# Editing a minibinder against a SAM domain protein

The surface this binder covers has two parts: a largely helical face, where hydrophobic side chains lie among acidic and polar ones, and a stretch rich in aspartate and glutamate near the end of the chain. It belongs to a SAM domain-containing protein from Boreoeutheria. The binder has 63 residues, with an N-terminal loop, two strands and a helix.

The target: RRGAREVEKSESLPGADGTPFGCPPGSKEKPADPVEWTVMDVVKYFTEAGFTEQATAFQEQEIDGKSLLLMQRTDVLTGLSIRLGPALKIYEHHIKVLQQGHFEDDDPDGFLG

The starting binder: MSRRRRYRWKRVELEFRVRTEGGELRFRVRKRVPEELIESARRLKRRLAIRRAEKILEALRRR

The two are predicted to dock like this:
């Protein structure tokens, strides 16, 4: 009989998230290529980057990796109903960077625009 | 990076019509889009158009 601690809720290991060995630990890396990211991969990405509040807007509009790669600046700044300051950071530091790293071709007028 | 992709780009024109109580709202997008991602672009722009229409309607309705 073990009664050392009841921390199952904090770790979510037994039963649902598997036996402690050889089972999936419940942490799953997103694909390396953003084009393959699901909506939840996108939400996790922005949450981990410190934009937890804004990540909700991405989930509401079902923004997956393909959508991230296709979003224009105006889509981010005005289309998601997020405050301008965070929207600028999200676009300039994350979405634009992901797009530049994914597309080999230069677009002098910017992607999709 | 080994993950960069080269796409064939196409110019597309997407139009979305959203019916409202007082008429219809039209949203038009003319952009270059990777050919294999055109449907994803359509879905994205459609969702954003519907969102914009919803915001316009909320501003017009009394609450």
């Amino acid at each position: 009989r073990r009664g050392a601690r009841e921390v199952e809720k904090s770790e979510s290991l037994p039963g649902a998230d598997g036996t402690p060995f050889g089972c999936p630990p419940g942490s799953k890396e997103k694909p390396a290529d953003p084009v393959e990211w699901t909506v939840m991969d996108v939400v996790k990405y922005f949450t981990e980057a410190g934009f937890t509040e804004q990540a909700t807007a991405f989930q509401e509009q079902e923004i997956d990796g393909k959508s991230l790669l296709l979003m224009q600046r105006t889509d981010v700044l005005t289309g998601l109903s997020i405050r301008l300051g965070p929207a600028l950071k999200i676009y300039e530091h994350h979405i634009k960077v992901l797009q530049q790293g994914h597309f080999e071709d230069d677009d002098p007028d910017g992607f999709l625009g | 990076m080994s993950r960069r992709r080269r796409y064939r780009w196409k110019r597309v024109e997407l139009e979305f019509r959203v019916r409202t109580e007082g008429g219809e709202l039209r949203f038009r997008v003319r952009k270059r889009v990777p050919e294999e991602l055109i449907e994803s672009a359509r879905r994205l722009k459609r969702r954003l158009a519907i969102r914009r229409a919803e915001k316009i309607l909320e501003a017009l309705r009394r609450r």

Every structure and every verdict on binding here is a computed prediction, not a measurement. Each step edits the reference, meaning the best binder so far, and is compared with it.

## 1. K31Y, L37N and K45P

Would ordering K31Y, L37N and K45P give me a better predicted binder? No, a far worse one.

In the reference, strand residue K31 rests on the target's Q72, loop residue L37 covers its K66 and L70, and helix residue K45 bonds to its Q72 and D75. The variant has no reliable pose. A helix-breaking proline is a plausible culprit, but the edits cannot be separated.

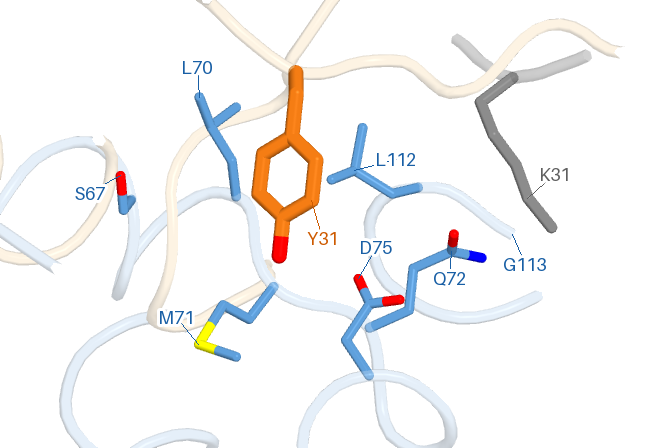
K31Y laid onto the earlier pose near target L70, Q72 and D75, with the old side chain gray, the new one orange and target residues blue. Throughout, dashed lines are the polar contacts of just the one model drawn; the text goes by what most predictions agree on, which may be fewer bonds.

## 2. V33L and R47A

True or false: with V33L and R47A, the binder is no longer predicted to bind as well as the reference. False; it does about as well.

On the second strand, V33 only grazes target L70, whereas leucine meets target F111. In the helix, alanine gives up R47's salt bridge to target E62, and binder R52 loses its bridge to target D75. Either these bridges are dispensable or the new packing compensates. The reference stays.

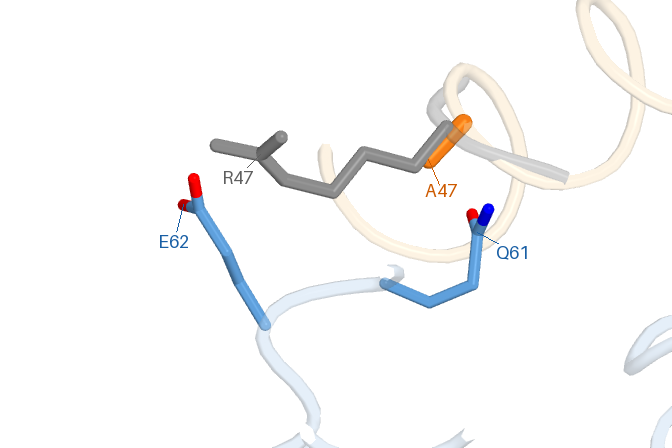
R47A beside target Q61 and E62.

## 3. R6N, L48K and K55S

What are R6N, L48K and K55S likely to do to binding? Likely diminish it.

Asparagine drops R6's salt bridge to target E104. In the helix, L48 sits against target D75 and G79, but lysine scarcely reaches that surface, and serine loses K55's faint contacts. The pose shifts, and binder R5 loses its backbone hydrogen bonds to target H102 and E104. Both parts of the interface loosen, which may explain the drop.

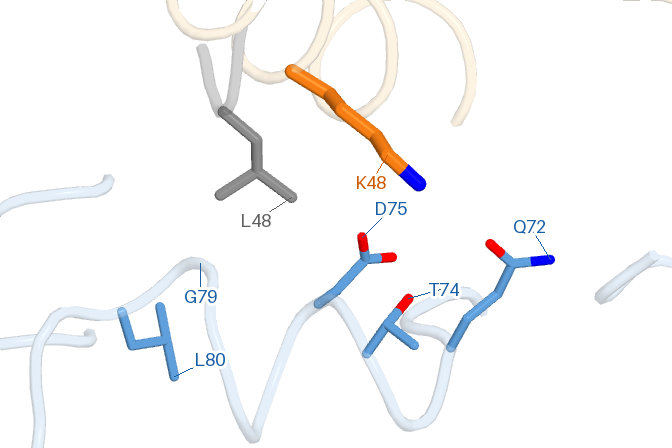
L48K among target Q72, T74, D75 and G79.

## 4. L37F and K55A

True or false: relative to the reference, L37F and K55A would favor binding in the model. False; it is essentially unaffected.

Phenylalanine keeps L37's contacts with target K66 and L70 and adds V35, while binder S40 slips off that same K66. Alanine removes a lysine that hardly touches the target. There seems to be room for a ring at 37, but the pair earns no place in the reference.

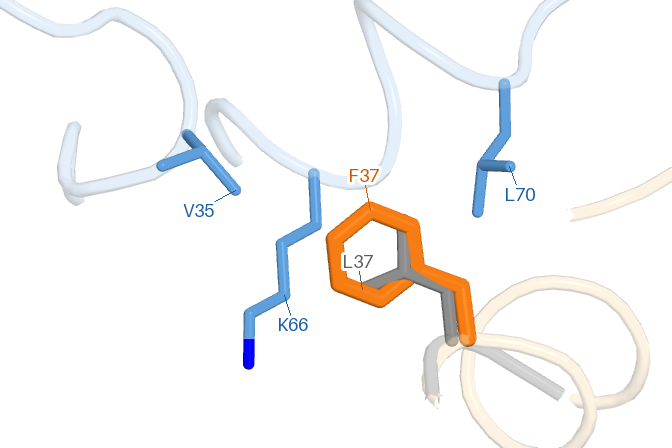
L37F with target V35, K66 and L70.

## 5. L44V and R47E

Can I order L44V and R47E without worrying about losing binding? No, predicted binding drops sharply.

Helix residue L44 spans the target's S67, L70 and M71. The shorter valine keeps only S67, leaving the two hydrophobic partners behind. Glutamate at 47 forfeits the bridge to target E62 and brings negative charge to an acidic area. Since losing that bridge is tolerated in step 2, lost packing or the reversed charge is the likelier cause.

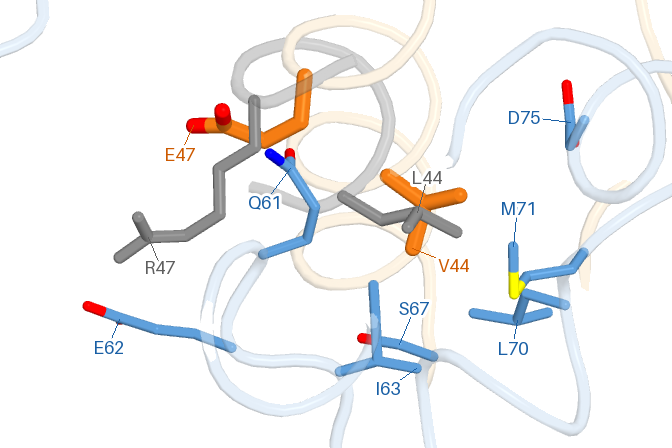
L44V and R47E with target Q61, E62, S67, L70 and M71.

## 6. K31R and L57V

Would ordering K31R and L57V give me a better predicted binder? Yes, a better one.

Arginine keeps K31's contact with target Q72, and its longer side chain adds a hydrogen bond to the backbone of target L70. Helix position 57 makes no lasting contact as either residue. Elsewhere, binder R43 gains a bridge to target D64 while R52 loses its bridge to target D75. The new hydrogen bond may help, though neither edit is tested alone. Both enter the reference.

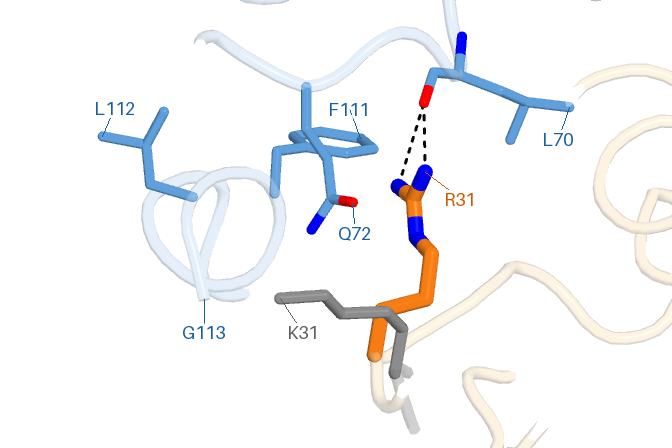
K31R near target L70, Q72 and F111.

## 7. R3Y, V29A and P34K

True or false: with R3Y, V29A and P34K, the binder is no longer predicted to bind as well as the reference. True, and by a wide margin.

Beforehand, loop residue R3 brushes target G101 and H102, strand residue V29 has no stable target contact, and P34 lies against target F103. Afterward, the model cannot place the binder with confidence. Losing the proline's packing or destabilizing the strand could be responsible.

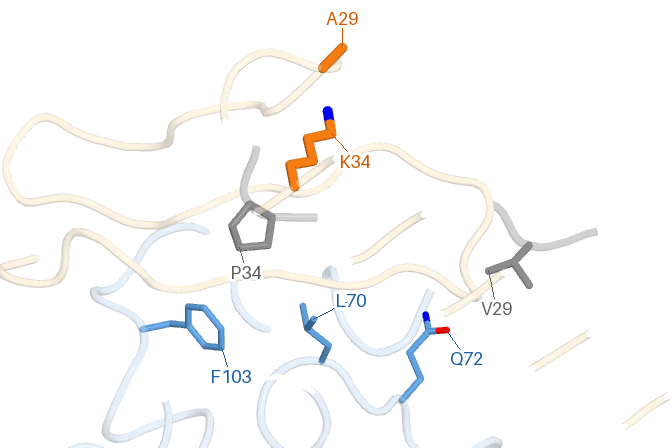
P34K and V29A laid onto the earlier pose, with target L70, Q72 and F103.

## 8. L44K, R51K and K55L

What are L44K, R51K and K55L likely to do to binding? Likely diminish it a great deal.

Lysine at 44 keeps leucine's partners and adds target I63 and a salt bridge to target D75. That looks attractive, but placing a charge against the target's L70 and M71 may cost more in shed water than the bridge repays. Further along the helix, R51K loses a hydrogen bond to target S81, and K55L loses bonds to target T78 and S81.

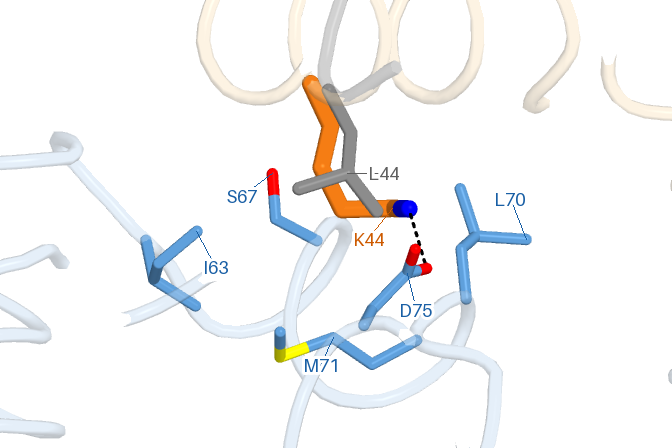
L44K among target I63, S67, L70, M71 and D75.

## 9. R5L, K45M and L48H

True or false: relative to the reference, R5L, K45M and L48H would favor binding in the model. False; they disfavor it.

R5 ties the binder's loop down with bridges to target D33 and E36 and backbone bonds to target H102 and E104. Leucine keeps none of these. Uncharged methionine loses K45's links to target Q72 and D75, and histidine largely gives up L48's packing. The pose moves, with several plausible causes.

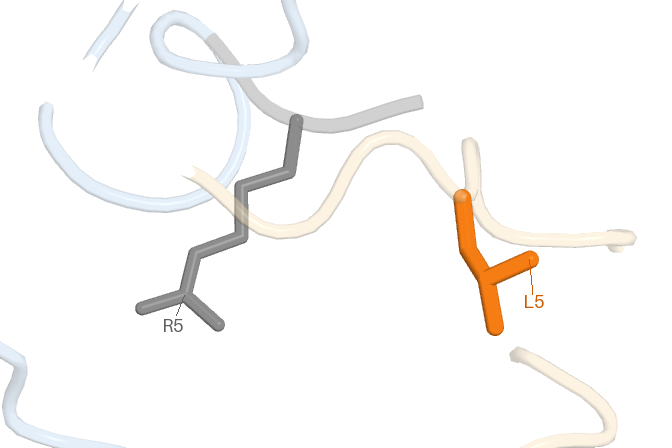
R5L, with the old binder laid onto the new pose and no target residue close enough to draw.

## 10. R4E, K45M and L48F

Can I order R4E, K45M and L48F without worrying about losing binding? No, a steep fall is predicted.

R4 lies against target H102 and E104. Glutamate there loses contact, perhaps repelled by the acidic stretch, and neighboring R5 loses its backbone bonds as the pose shifts. Methionine at 45 again finds no partner. Phenylalanine at 48 extends its packing to target M71 and L80, so suspicion falls mainly on the other two edits.

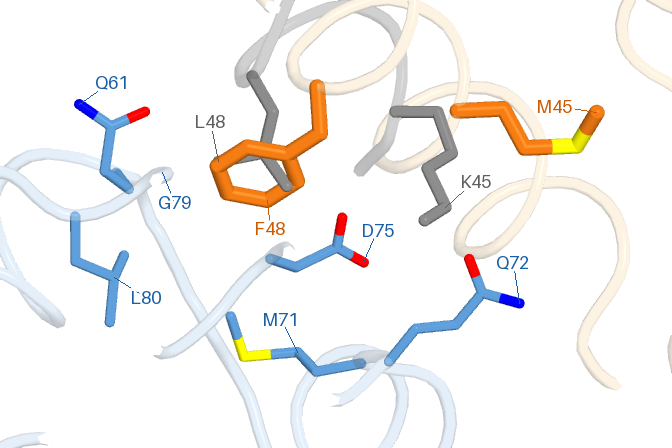
L48F and K45M with target M71, Q72, D75, G79 and L80.

## 11. R30N and R31A

Would ordering R30N and R31A give me a better predicted binder? No, an equivalent one.

Strand residue R30 only skims target G113, so asparagine has little to lose. Alanine at 31 removes the hydrogen bond to target L70 and most of the contact with target Q72. That this is tolerated cautions against crediting step 6 to that bond alone. The reference keeps both arginines.

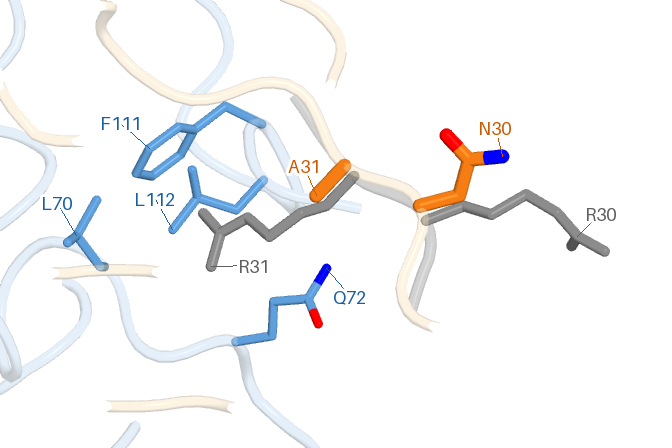
R31A and R30N near target L70, Q72 and F111.

## 12. L37M and R51K

True or false: with L37M and R51K, the binder is no longer predicted to bind as well as the reference. False; it holds about level.

Methionine at 37 stays on target L70 but lets go of target K66. Lysine at 51 remains against target Q61 and exchanges arginine's hydrogen bond to target S81 for a salt bridge to target E60. Both swaps conserve the side chain's character, which may be why so little changes. The reference stands.

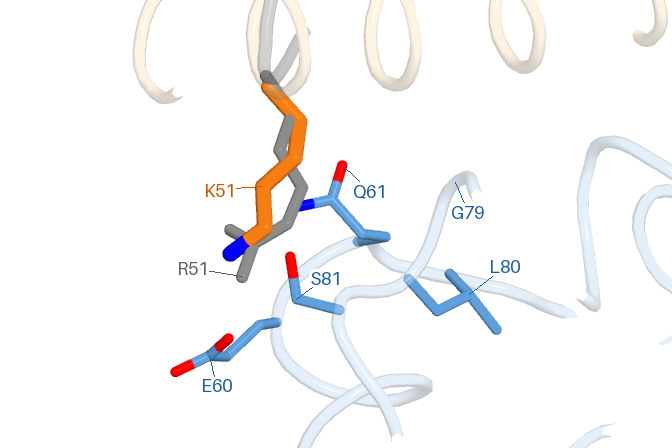
R51K beside target E60, Q61 and S81.

## 13. R6H and R31T

What are R6H and R31T likely to do to binding? Likely weaken it.

Histidine keeps R6's packing on target E104 and adds a hydrogen bond. Threonine loses R31's bond to target L70 but forms one to target Q72. These contacts do not readily explain the decline. With alanine tolerated at 31, the loss of positive charge at 6 is one candidate, though threonine could carry its own cost.

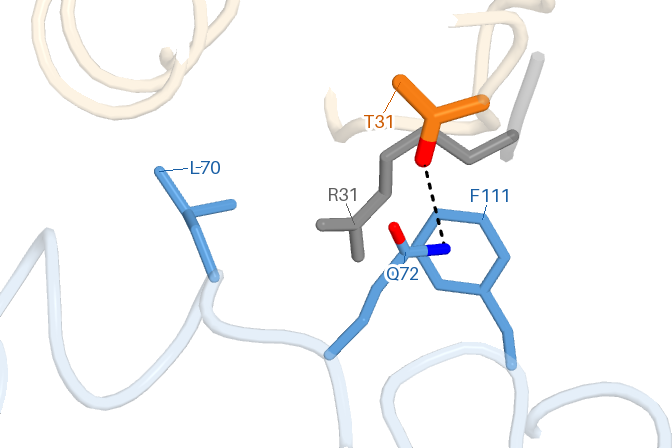
R31T with target L70, Q72 and F111.

## 14. R51K, K55L and R63Q

True or false: relative to the reference, R51K, K55L and R63Q would favor binding in the model. True.

Lysine at 51 again bridges to target E60. Leucine replaces K55's hydrogen bonds with packing on target S81, and the binder's last residue, 63, stays clear of the target. R51K brings no gain in step 12, so the benefit may need one or both companions. All three join the reference.

R51K and K55L also appear in step 8, which makes L44K the prime suspect there.

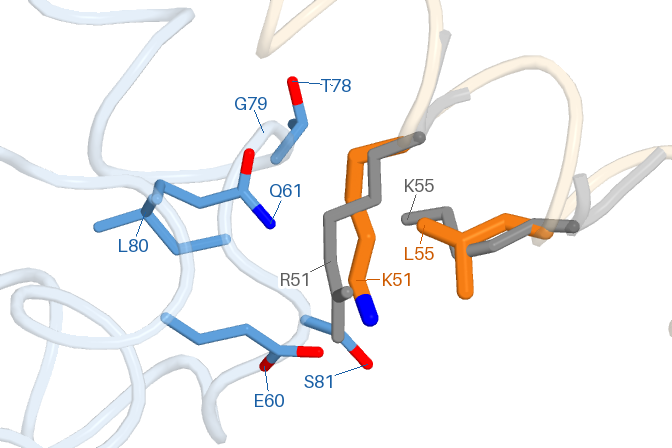
R51K and K55L with target E60, Q61, T78 and S81.

## 15. S40H, R47N and L55T

Can I order S40H, R47N and L55T without worrying about losing binding? Yes, predicted binding holds steady.

All three lie in the helix. Histidine rests on target K66 as serine does, asparagine abandons R47's bridge to target E62, and threonine hydrogen-bonds to target S81 in place of leucine's packing. Binder R52 also gains a bond to target T78. These positions seem accommodating, but the reference is unchanged.

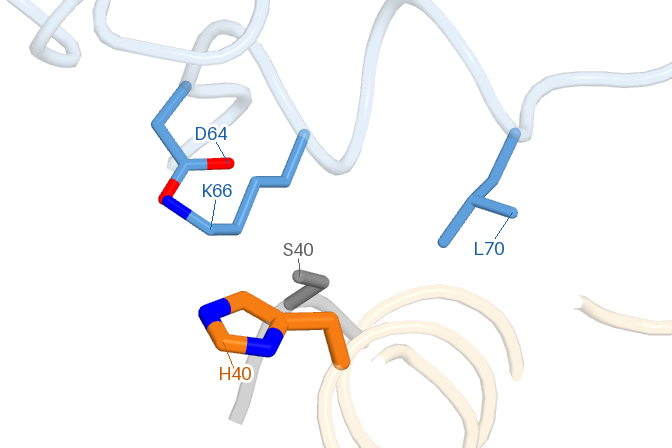
S40H near target D64, K66 and L70.

## 16. R32N, L48E and R52G

Would ordering R32N, L48E and R52G give me a better predicted binder? No, a much worse one.

Asparagine loses strand residue R32's salt bridge to target D109. Glutamate at 48 puts a negative charge right beside target D75, while glycine removes R52's bridge to that same aspartate and may loosen the helix. Trading attraction for repulsion around D75 is a likely contributor.

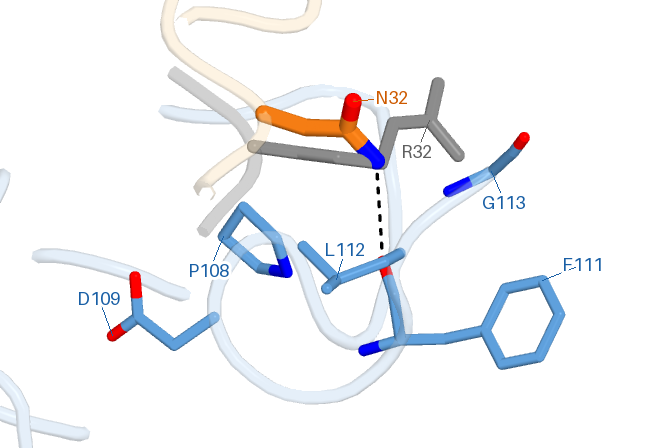
R32N with target P108, D109 and F111.

## 17. K45Y, L48F and L55Q

True or false: with K45Y, L48F and L55Q, the binder is no longer predicted to bind as well as the reference. False; the two are about even.

Tyrosine loses K45's salt bridge but still hydrogen-bonds to target D75, which methionine never does. Phenylalanine keeps L48's partners and adds target M71, although binder L44 loses touch with target S67 and L70. Glutamine at 55 bonds to target S81. The gains and losses seem to cancel, and the reference stays.

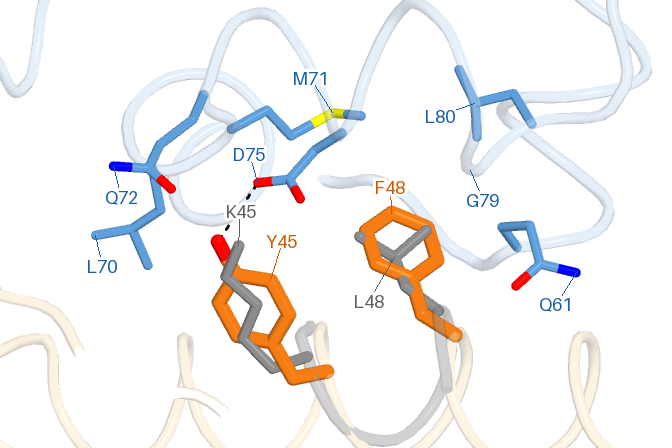
L48F and K45Y with target M71, Q72, D75 and G79.

## What this target wants

The best design comes from step 14. It carries K31R, R51K, K55L, L57V and R63Q, has a confidently modelled interface and is predicted to bind better than the start.

Its sequence: MSRRRRYRWKRVELEFRVRTEGGELRFRVRRRVPEELIESARRLKRRLAIKRAELIVEALRRQ

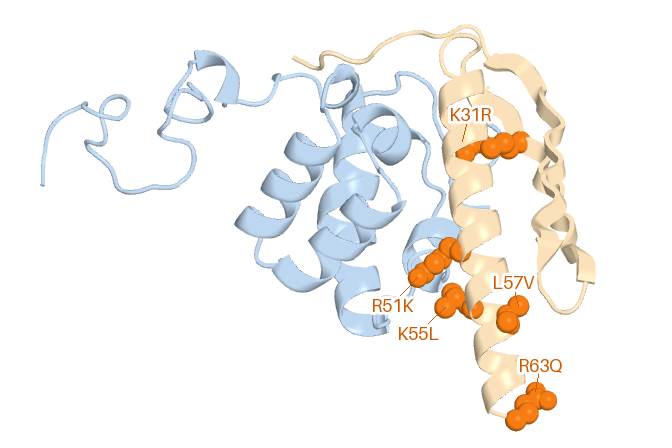
The final complex, with the target pale blue, the binder pale orange and side chains that differ from the start as orange spheres.

Because the edits come in groups, the lessons are inferences. In the binder's helix, the predictions favor leucine at 44 against the target's L70 and M71, leucine or phenylalanine at 48 over its D75 and G79, and a side chain at 45, lysine or tyrosine, that can bond to that aspartate. Nearby, position 37 accepts several hydrophobic residues.

Along the target's acidic stretch, they favor keeping binder R4, R5, R6 and R32, with Y7 and W9 against target F103. The best design pairs lysine at 51 with target E60 and leucine at 55 with target S81, though 55 also accepts polar residues, and 47 can do without its salt bridge.

The predictions argue against shrinking or charging position 44, putting lysine, histidine or glutamate at 48, placing proline in the helix, and adding acidic side chains where they face the target's own.